# Shaping a minibinder for GTP cyclohydrolase 1

An exposed protein strand offers backbone hydrogen bonds to any partner that can line up beside it, but that partner must also suit the greasy and charged side chains nearby. This is the problem that GTP cyclohydrolase 1 from Clostridium perfringens poses for an 84-residue minibinder. All structures and binding effects here are computed predictions, not laboratory measurements.

Target sequence: MIDKDKIREGMKLILEAIGEDINREGLIETPDRIARMYEEIFSGIGMNAKEHLSKTFEVHSNDLVLEKDITFYSMCEHHLVPFYGKVHIAYIPNGRVVGLSKLARCVEVYSKKPQLQERLTTEIADSIMEYLDAQGVMVVVEGEHMCMTMRGVRKPGAKTVTTTYRGKFLEDESLKNDVFRMISM

Starting binder: SEQRRAIMRAMLNALKNYDDGEDFEFLFESSDPRGNPIIVRMFKEDGRYVSELYLNFRKEPKERQEFDSLEEMKREIREGARRA

Here is the predicted structure of the unmutated complex.
């Protein structure tokens, strides 16, 4: 459970420390607004996607499944600034599949906490392997990092791509190639 | 055919418990009897639902259908499965 009182008081201290007047009209409500926002954007702390990925349907063919362009928003754990973009998830079923909303909920669970893009990528893949019992998983994340666009390098629109493979995708290069081709469709 | 019916069932399974009209793009790869890829693509774009079927990885779909609602899309897929 997120402690909004601690967040509120911490934000007052941060605003004071950067030299602002916490009592000015534009900032008087800011600590409370941030506390409410953090409750939402960090709602994935301590969570996993088991309940979402357990709602499965039987299939008779284990055809490769891809859901692409799943939007994600996350917070980089180094500076607590946003990174965001798209997730593409491919898996080879093992007799069972989930509805398309469940993959998006899986992404949401692992995105809503302090993260690194590589860890986000691997956590999604491992979750699908474990809770969906997939024969293989391939996850591609295309992220834009505000620490790159707002400070430091300042390259607006630059994207970082992370990819991970599990199971059959480690054994069969044609499956990887098919997924990249489908992502481009 | 059996293959077309299997494809339509896979499409319906993907849409189960999806009822809020969120944008999505879903694909799966099947095969014809000779092992050539058949790509099924379903998506929601600009308020319309679309299904497409591609032979191999061709640039243009062999079949394309558009629907004004999720229920129309599901209904057509169910009817197609019955006729297959």
């Amino acid at each position: 459970m997120i402690d909004k009182d601690k967040i509120r008081e911490g934000m007052k201290l941060i605003l004071e420390a950067i030299g602002e007047d916490i009592n000015r009209e534009g900032l008087i409500e800011t600590p409370d607004r941030i506390a409410r926002m953090y409750e939402e954007i960090f709602s994935g702390i301590g969570m996993n996607a088991k309940e979402h990925l357990s709602k499965t349907f039987e299939v008779h063919s284990n055809d490769l499944v891809l859901e692409k362009d799943i939007t994600f928003y996350s917070m980089c754990e180094h500076h607590l600034v946003p990174f965001y973009g798209k997730v593409h998830i491919a898996y080879i079923p093992n007799g069972r599949v989930v509805g398309l909303s469940k993959l998006a909920r899986c992404v949401e669970v692992y995105s809503k906490k302090p993260q690194l893009q590589e860890r986000l990528t691997t956590e999604i893949a491992d979750s699908i392997m474990e809770y969906l019992d997939a024969q293989g998983v391939m996850v591609v994340v295309e992220g834009e990092h505000m620490c790159m666009t707002m400070r430091g390098v300042r390259k607006p629109g630059a994207k970082t791509v992370t990819t991970t493979y599990r199971g059959k995708f480690l054994e069969d290069e044609s499956l990887k190639n098919d997924v990249f081709r489908m992502i481009s469709m | 055919s059996e293959q077309r019916r299997a494809i339509m069932r896979a499409m319906l399974n993907a849409l189960k418990n999806y009822d809020d009209g969120e944008d999505f793009e879903f694909l799966f790869e099947s095969s014809d009897p000779r092992g050539n890829p058949i790509i099924v693509r379903m998506f929601k774009e600009d308020g319309r639902y679309v299904s497409e079927l591609y032979l191999n990885f061709r640039k243009e779909p062999k079949e394309r259908q558009e629907f004004d609602s999720l229920e129309e899309m599901k209904r057509e897929i169910r009817e197609g499965a019955r006729r297959a």

The binder's first strand pairs with target L64, L66 and K68, while its first helix and the following loop lie near target L100. Each round makes substitutions in the working design, the best binder so far.

Round 1. F24→M + L27→Y + S30→K changes a loop residue touching target L100, a strand residue against target L66, K68 and M182, and a serine hydrogen-bonded to target D63. The combination is predicted to bind worse. Binder Y27 adds a hydrogen bond to target K68 and binder K30 pairs with target D63, but binder E25 loses its salt bridge. No single substitution can be blamed.

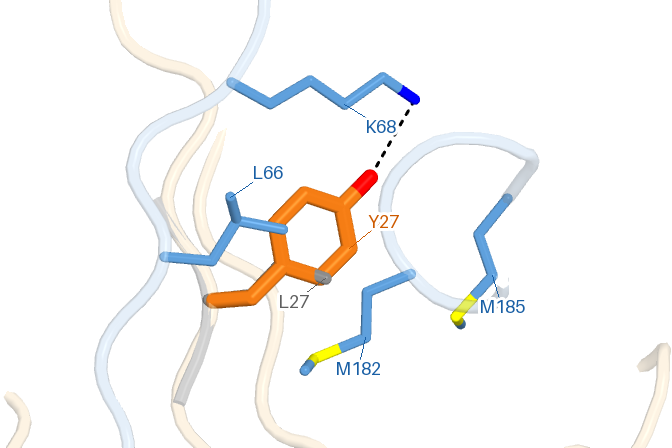
L27→Y beside target L66, K68, M182 and M185, with the old side chain gray, the new one orange and target residues blue. Here and below, any dashes link polar atoms that lie close in one sampled model; the description keeps to bonds found in a majority of the models.

Round 2. F28→M replaces a first-strand ring that rests on target V65. The result is a large predicted loss, and the binder can no longer be placed reliably. A flexible methionine may be a poor stand-in for a broad, rigid ring.

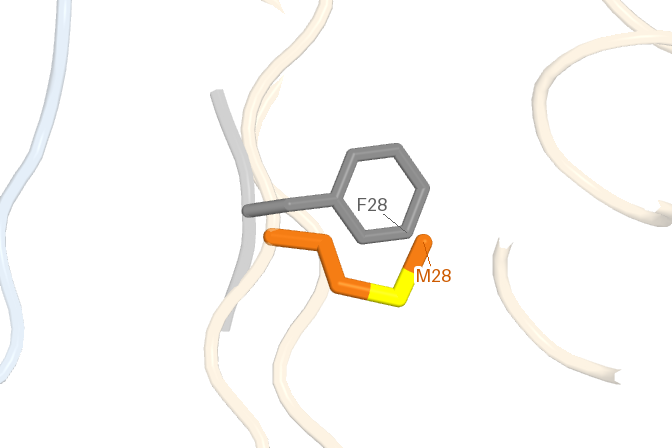
F28→M, with the earlier binder overlaid on the new pose.

Round 3. I39→K alters a second-strand residue nestled against target M182 and M185. It is expected to reduce affinity sharply, and no dependable binding arrangement emerges. Placing a charge against two methionines probably carries a steep cost in lost hydration.

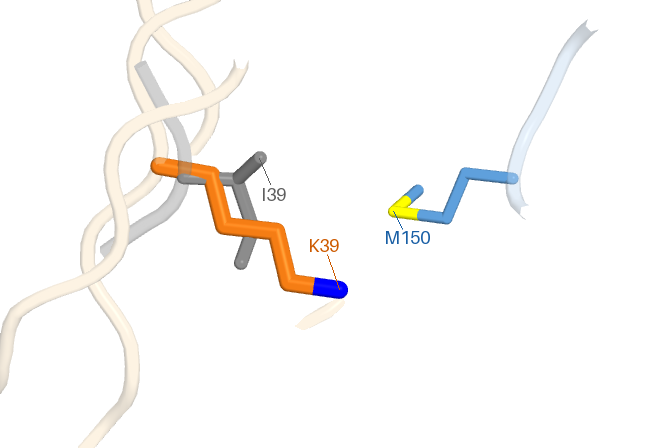
I39→K and target M150, with the earlier binder overlaid on the new pose.

Round 4. E22→Q + F28→R + I39→M changes a loop residue salt-bridged to target R105, the ring on target V65 and the isoleucine on target M182 and M185. The set is computed to be strongly unfavorable, leaving the binder's position uncertain. Losing the ring may contribute, as in round 2, but the effects cannot be separated.

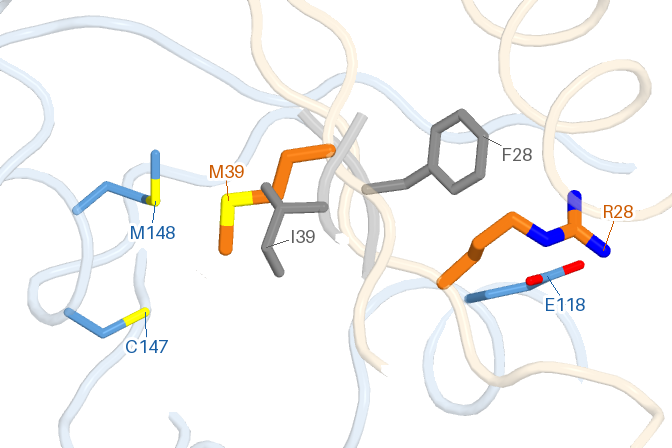
F28→R + I39→M and target E118, C147 and M148, with the earlier binder overlaid on the new pose.

Round 5. L27→I swaps isomers at the strand position touching target L66, K68 and M182. This variant is predicted to bind far worse. Isoleucine keeps those partners, although binder I39 loses touch with target M182. Branching next to the backbone may disturb the packing, but the contacts hardly explain so large an effect.

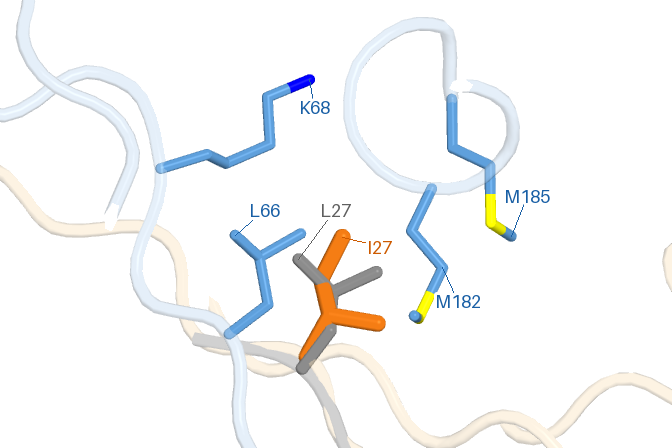
L27→I among target L66, K68, M182 and M185.

Round 6. F24→V + E29→K + S30→N replaces the ring on target L100, a strand glutamate near target D178 and M182, and the serine bonded to target D63. The computed result is probably a loss. Binder K29 forms a salt bridge with target D178, but binder V24 leaves target L100 for E67 and I70, and the bridge to target R105 disappears. These loop changes may outweigh the better charge match.

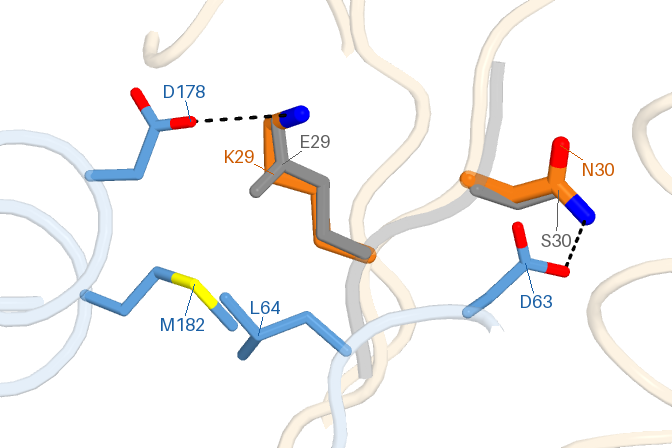
E29→K + S30→N near target D63, L64, D178 and M182.

Round 7. K16→Y + E22→L + F57→E changes a helix residue touching target F57, the partner of target R105, and the binder's own F57, a loop residue covering target D178, R181 and M182. Together they are expected to hurt badly. Binder E57 keeps only the packing against target R181 and brings negative charge close to target D178. That mismatch is a plausible cause, as is the lost salt bridge to target R105.

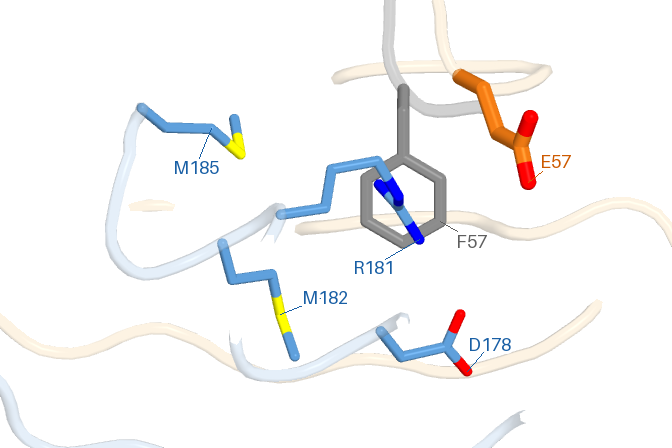
Binder F57→E beside target D178, R181, M182 and M185.

Round 8. E25→D shortens a first-strand residue that forms a backbone hydrogen bond and a salt bridge with target K68, close to target D69. The predicted loss is large, with no trustworthy placement of the binder. Aspartate may keep the repulsion from target D69 while lacking the reach to lie along K68. The starting sequence is still the working design.

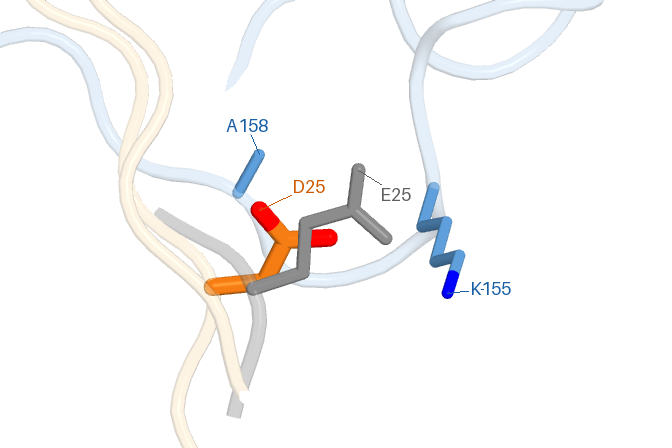
E25→D and target K155 and A158, with the earlier binder overlaid on the new pose.

Round 9. F28→Y + E29→M changes the ring on target V65 and the glutamate against target D178 and M182. The pair is expected to enhance affinity and enters the working design. Binder Y28 keeps its contact with target V65 and hydrogen-bonds to target D63, while binder M29 adds packing on target L64 and removes an acid from beside D178. Either substitution, or both, could account for the gain.

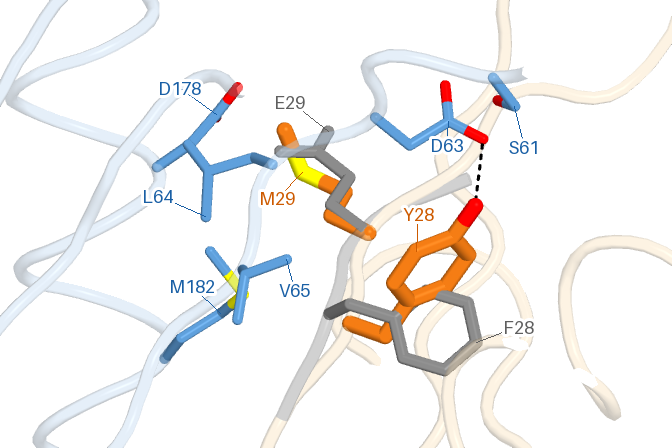
F28→Y + E29→M with target S61, D63, L64, V65, D178 and M182.

Round 10. E25→K reverses the charge of the residue that pairs with target K68 and sits near target D69. It gives a slight predicted gain and is carried forward. Lysine preserves the backbone bond and packing with target K68 and forms a salt bridge with D69. It now faces a like charge in target K68, which may limit the benefit.

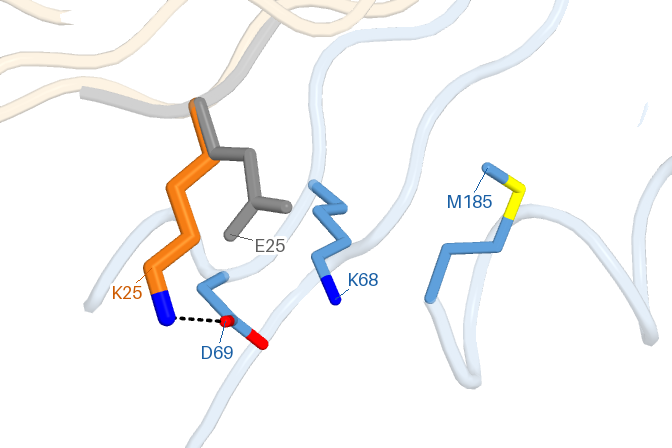
E25→K near target K68, D69 and M185.

Round 11. F24→G removes the loop side chain that leans on target L100. It is computed to be unfavorable and is set aside. The glycine backbone hydrogen-bonds to target E67, but binder A14 also loses its hold on target L100. The new bond apparently fails to repay the lost packing.

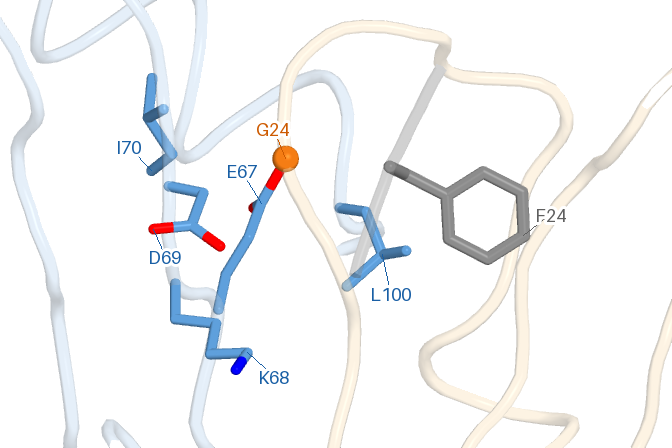
F24→G beside target E67, K68, D69, I70 and L100.

Round 12. G21→N + F24→G changes a loop glycine with no consistent target partner and again removes the ring from target L100. Predicted affinity is essentially unchanged, so the working design stays. The binder shifts, and its N21 touches target L100 and hydrogen-bonds to target E67. Comparison with round 11 suggests that asparagine compensates for the missing ring.

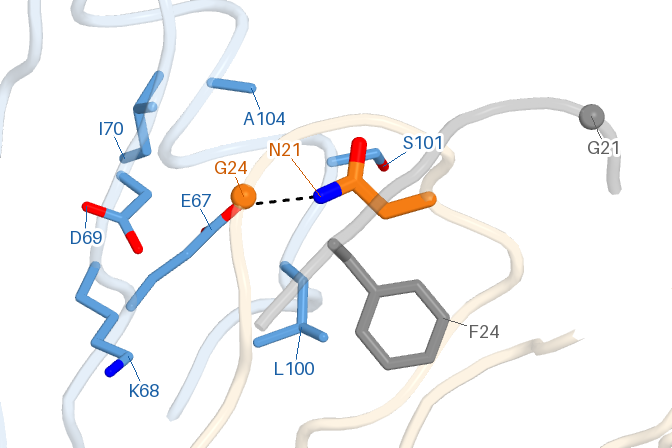
G21→N + F24→G near target E67, K68, D69, I70 and L100.

Round 13. F24→G + F26→L + S31→R changes the loop ring on target L100, a strand ring on target V65 and L100, and a strand serine with no regular contact. The trio is expected to help slightly and is kept. The binder shifts: its R31 forms a salt bridge with target D178, its L26 stays on target L100, and its N17 packs against target V65 and V97 while bonding to the L100 backbone. Since F24→G alone is a predicted loss, its companions probably offset that cost.

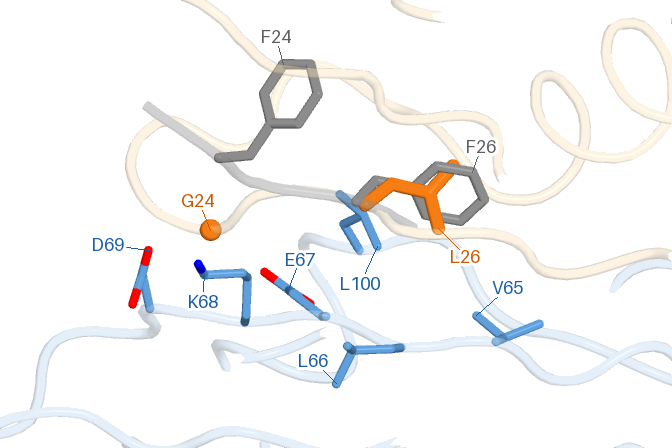
F24→G + F26→L with target V65, L66, E67, K68, D69 and L100.

Round 14. K16→L + Y18→W + D19→W replaces a helix residue now touching target V59, a loop tyrosine on target L100, and an aspartate that lies against target G99 and hydrogen-bonds to S101. The computed effect is neutral, and none is retained. Binder L16 and W19 both reach target F57, while binder W18 stays on target L100. The added greasy surface may simply balance losses such as binder N17's backbone bond.

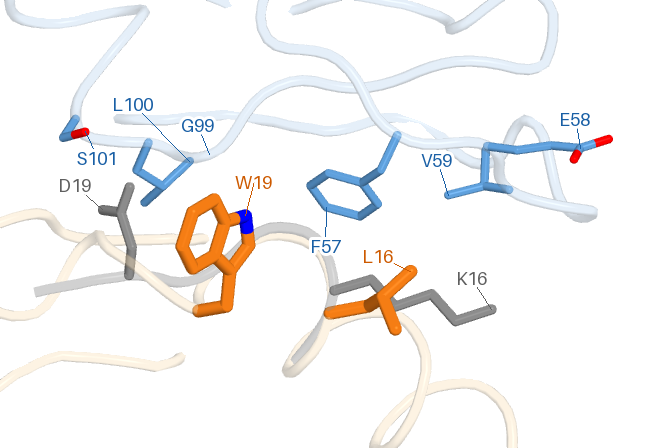
K16→L + D19→W near target F57, E58, V59, G99, L100 and S101.

Round 15. L27→F + R41→M changes the leucine against target L66, K68, M182 and M185, and a second-strand arginine that only grazes target M185. The variant is predicted to bind about as well and is not adopted. Binder F27 keeps the same partners, binder M41 finds no lasting contact, and binder K25 loses its salt bridge. A ring seems to fit here without an evident advantage.

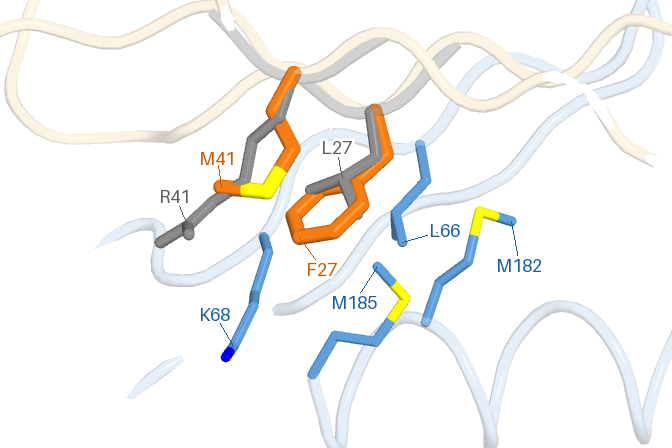
L27→F + R41→M beside target L66, K68, M182 and M185.

The best design overall comes from round 13. It carries F24→G + E25→K + F26→L + F28→Y + E29→M + S31→R and is predicted to bind far better than the start, with a confidently modelled interface.

Final binder: SEQRRAIMRAMLNALKNYDDGEDGKLLYMSRDPRGNPIIVRMFKEDGRYVSELYLNFRKEPKERQEFDSLEEMKREIREGARRA

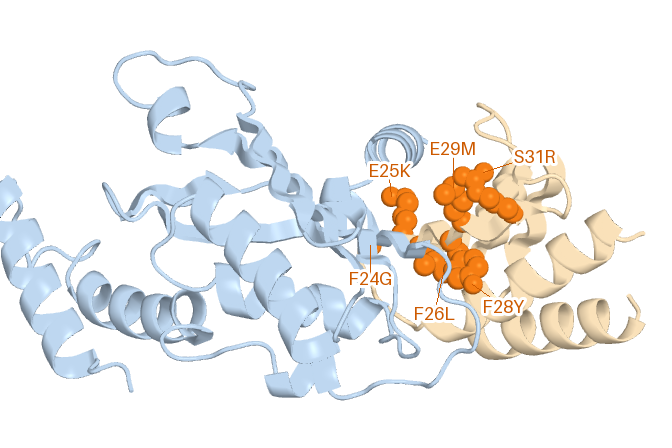
The final complex, with the target pale blue, the binder pale orange and side chains that differ from the start as orange spheres.

The predictions favor a binder strand whose positions 25, 27 and 29 make backbone hydrogen bonds with target K68, L66 and L64. Along it, they prefer lysine at 25 facing target D69, leucine or perhaps phenylalanine at 27, and an aromatic ring at 28 over target V65. Methionine at 29 and arginine at 31 appear to suit the area around target D178, though each was tested only in combination.

Around that strand, the models favor keeping hydrophobic binder I39 and F57 on the target's methionine patch, and covering target L100 with residues such as binder Y18 and L26. They disfavor aspartate at binder position 25, isoleucine at 27, methionine at 28, lysine at 39, possibly an acid at 57, and removing the ring at 24 without compensation.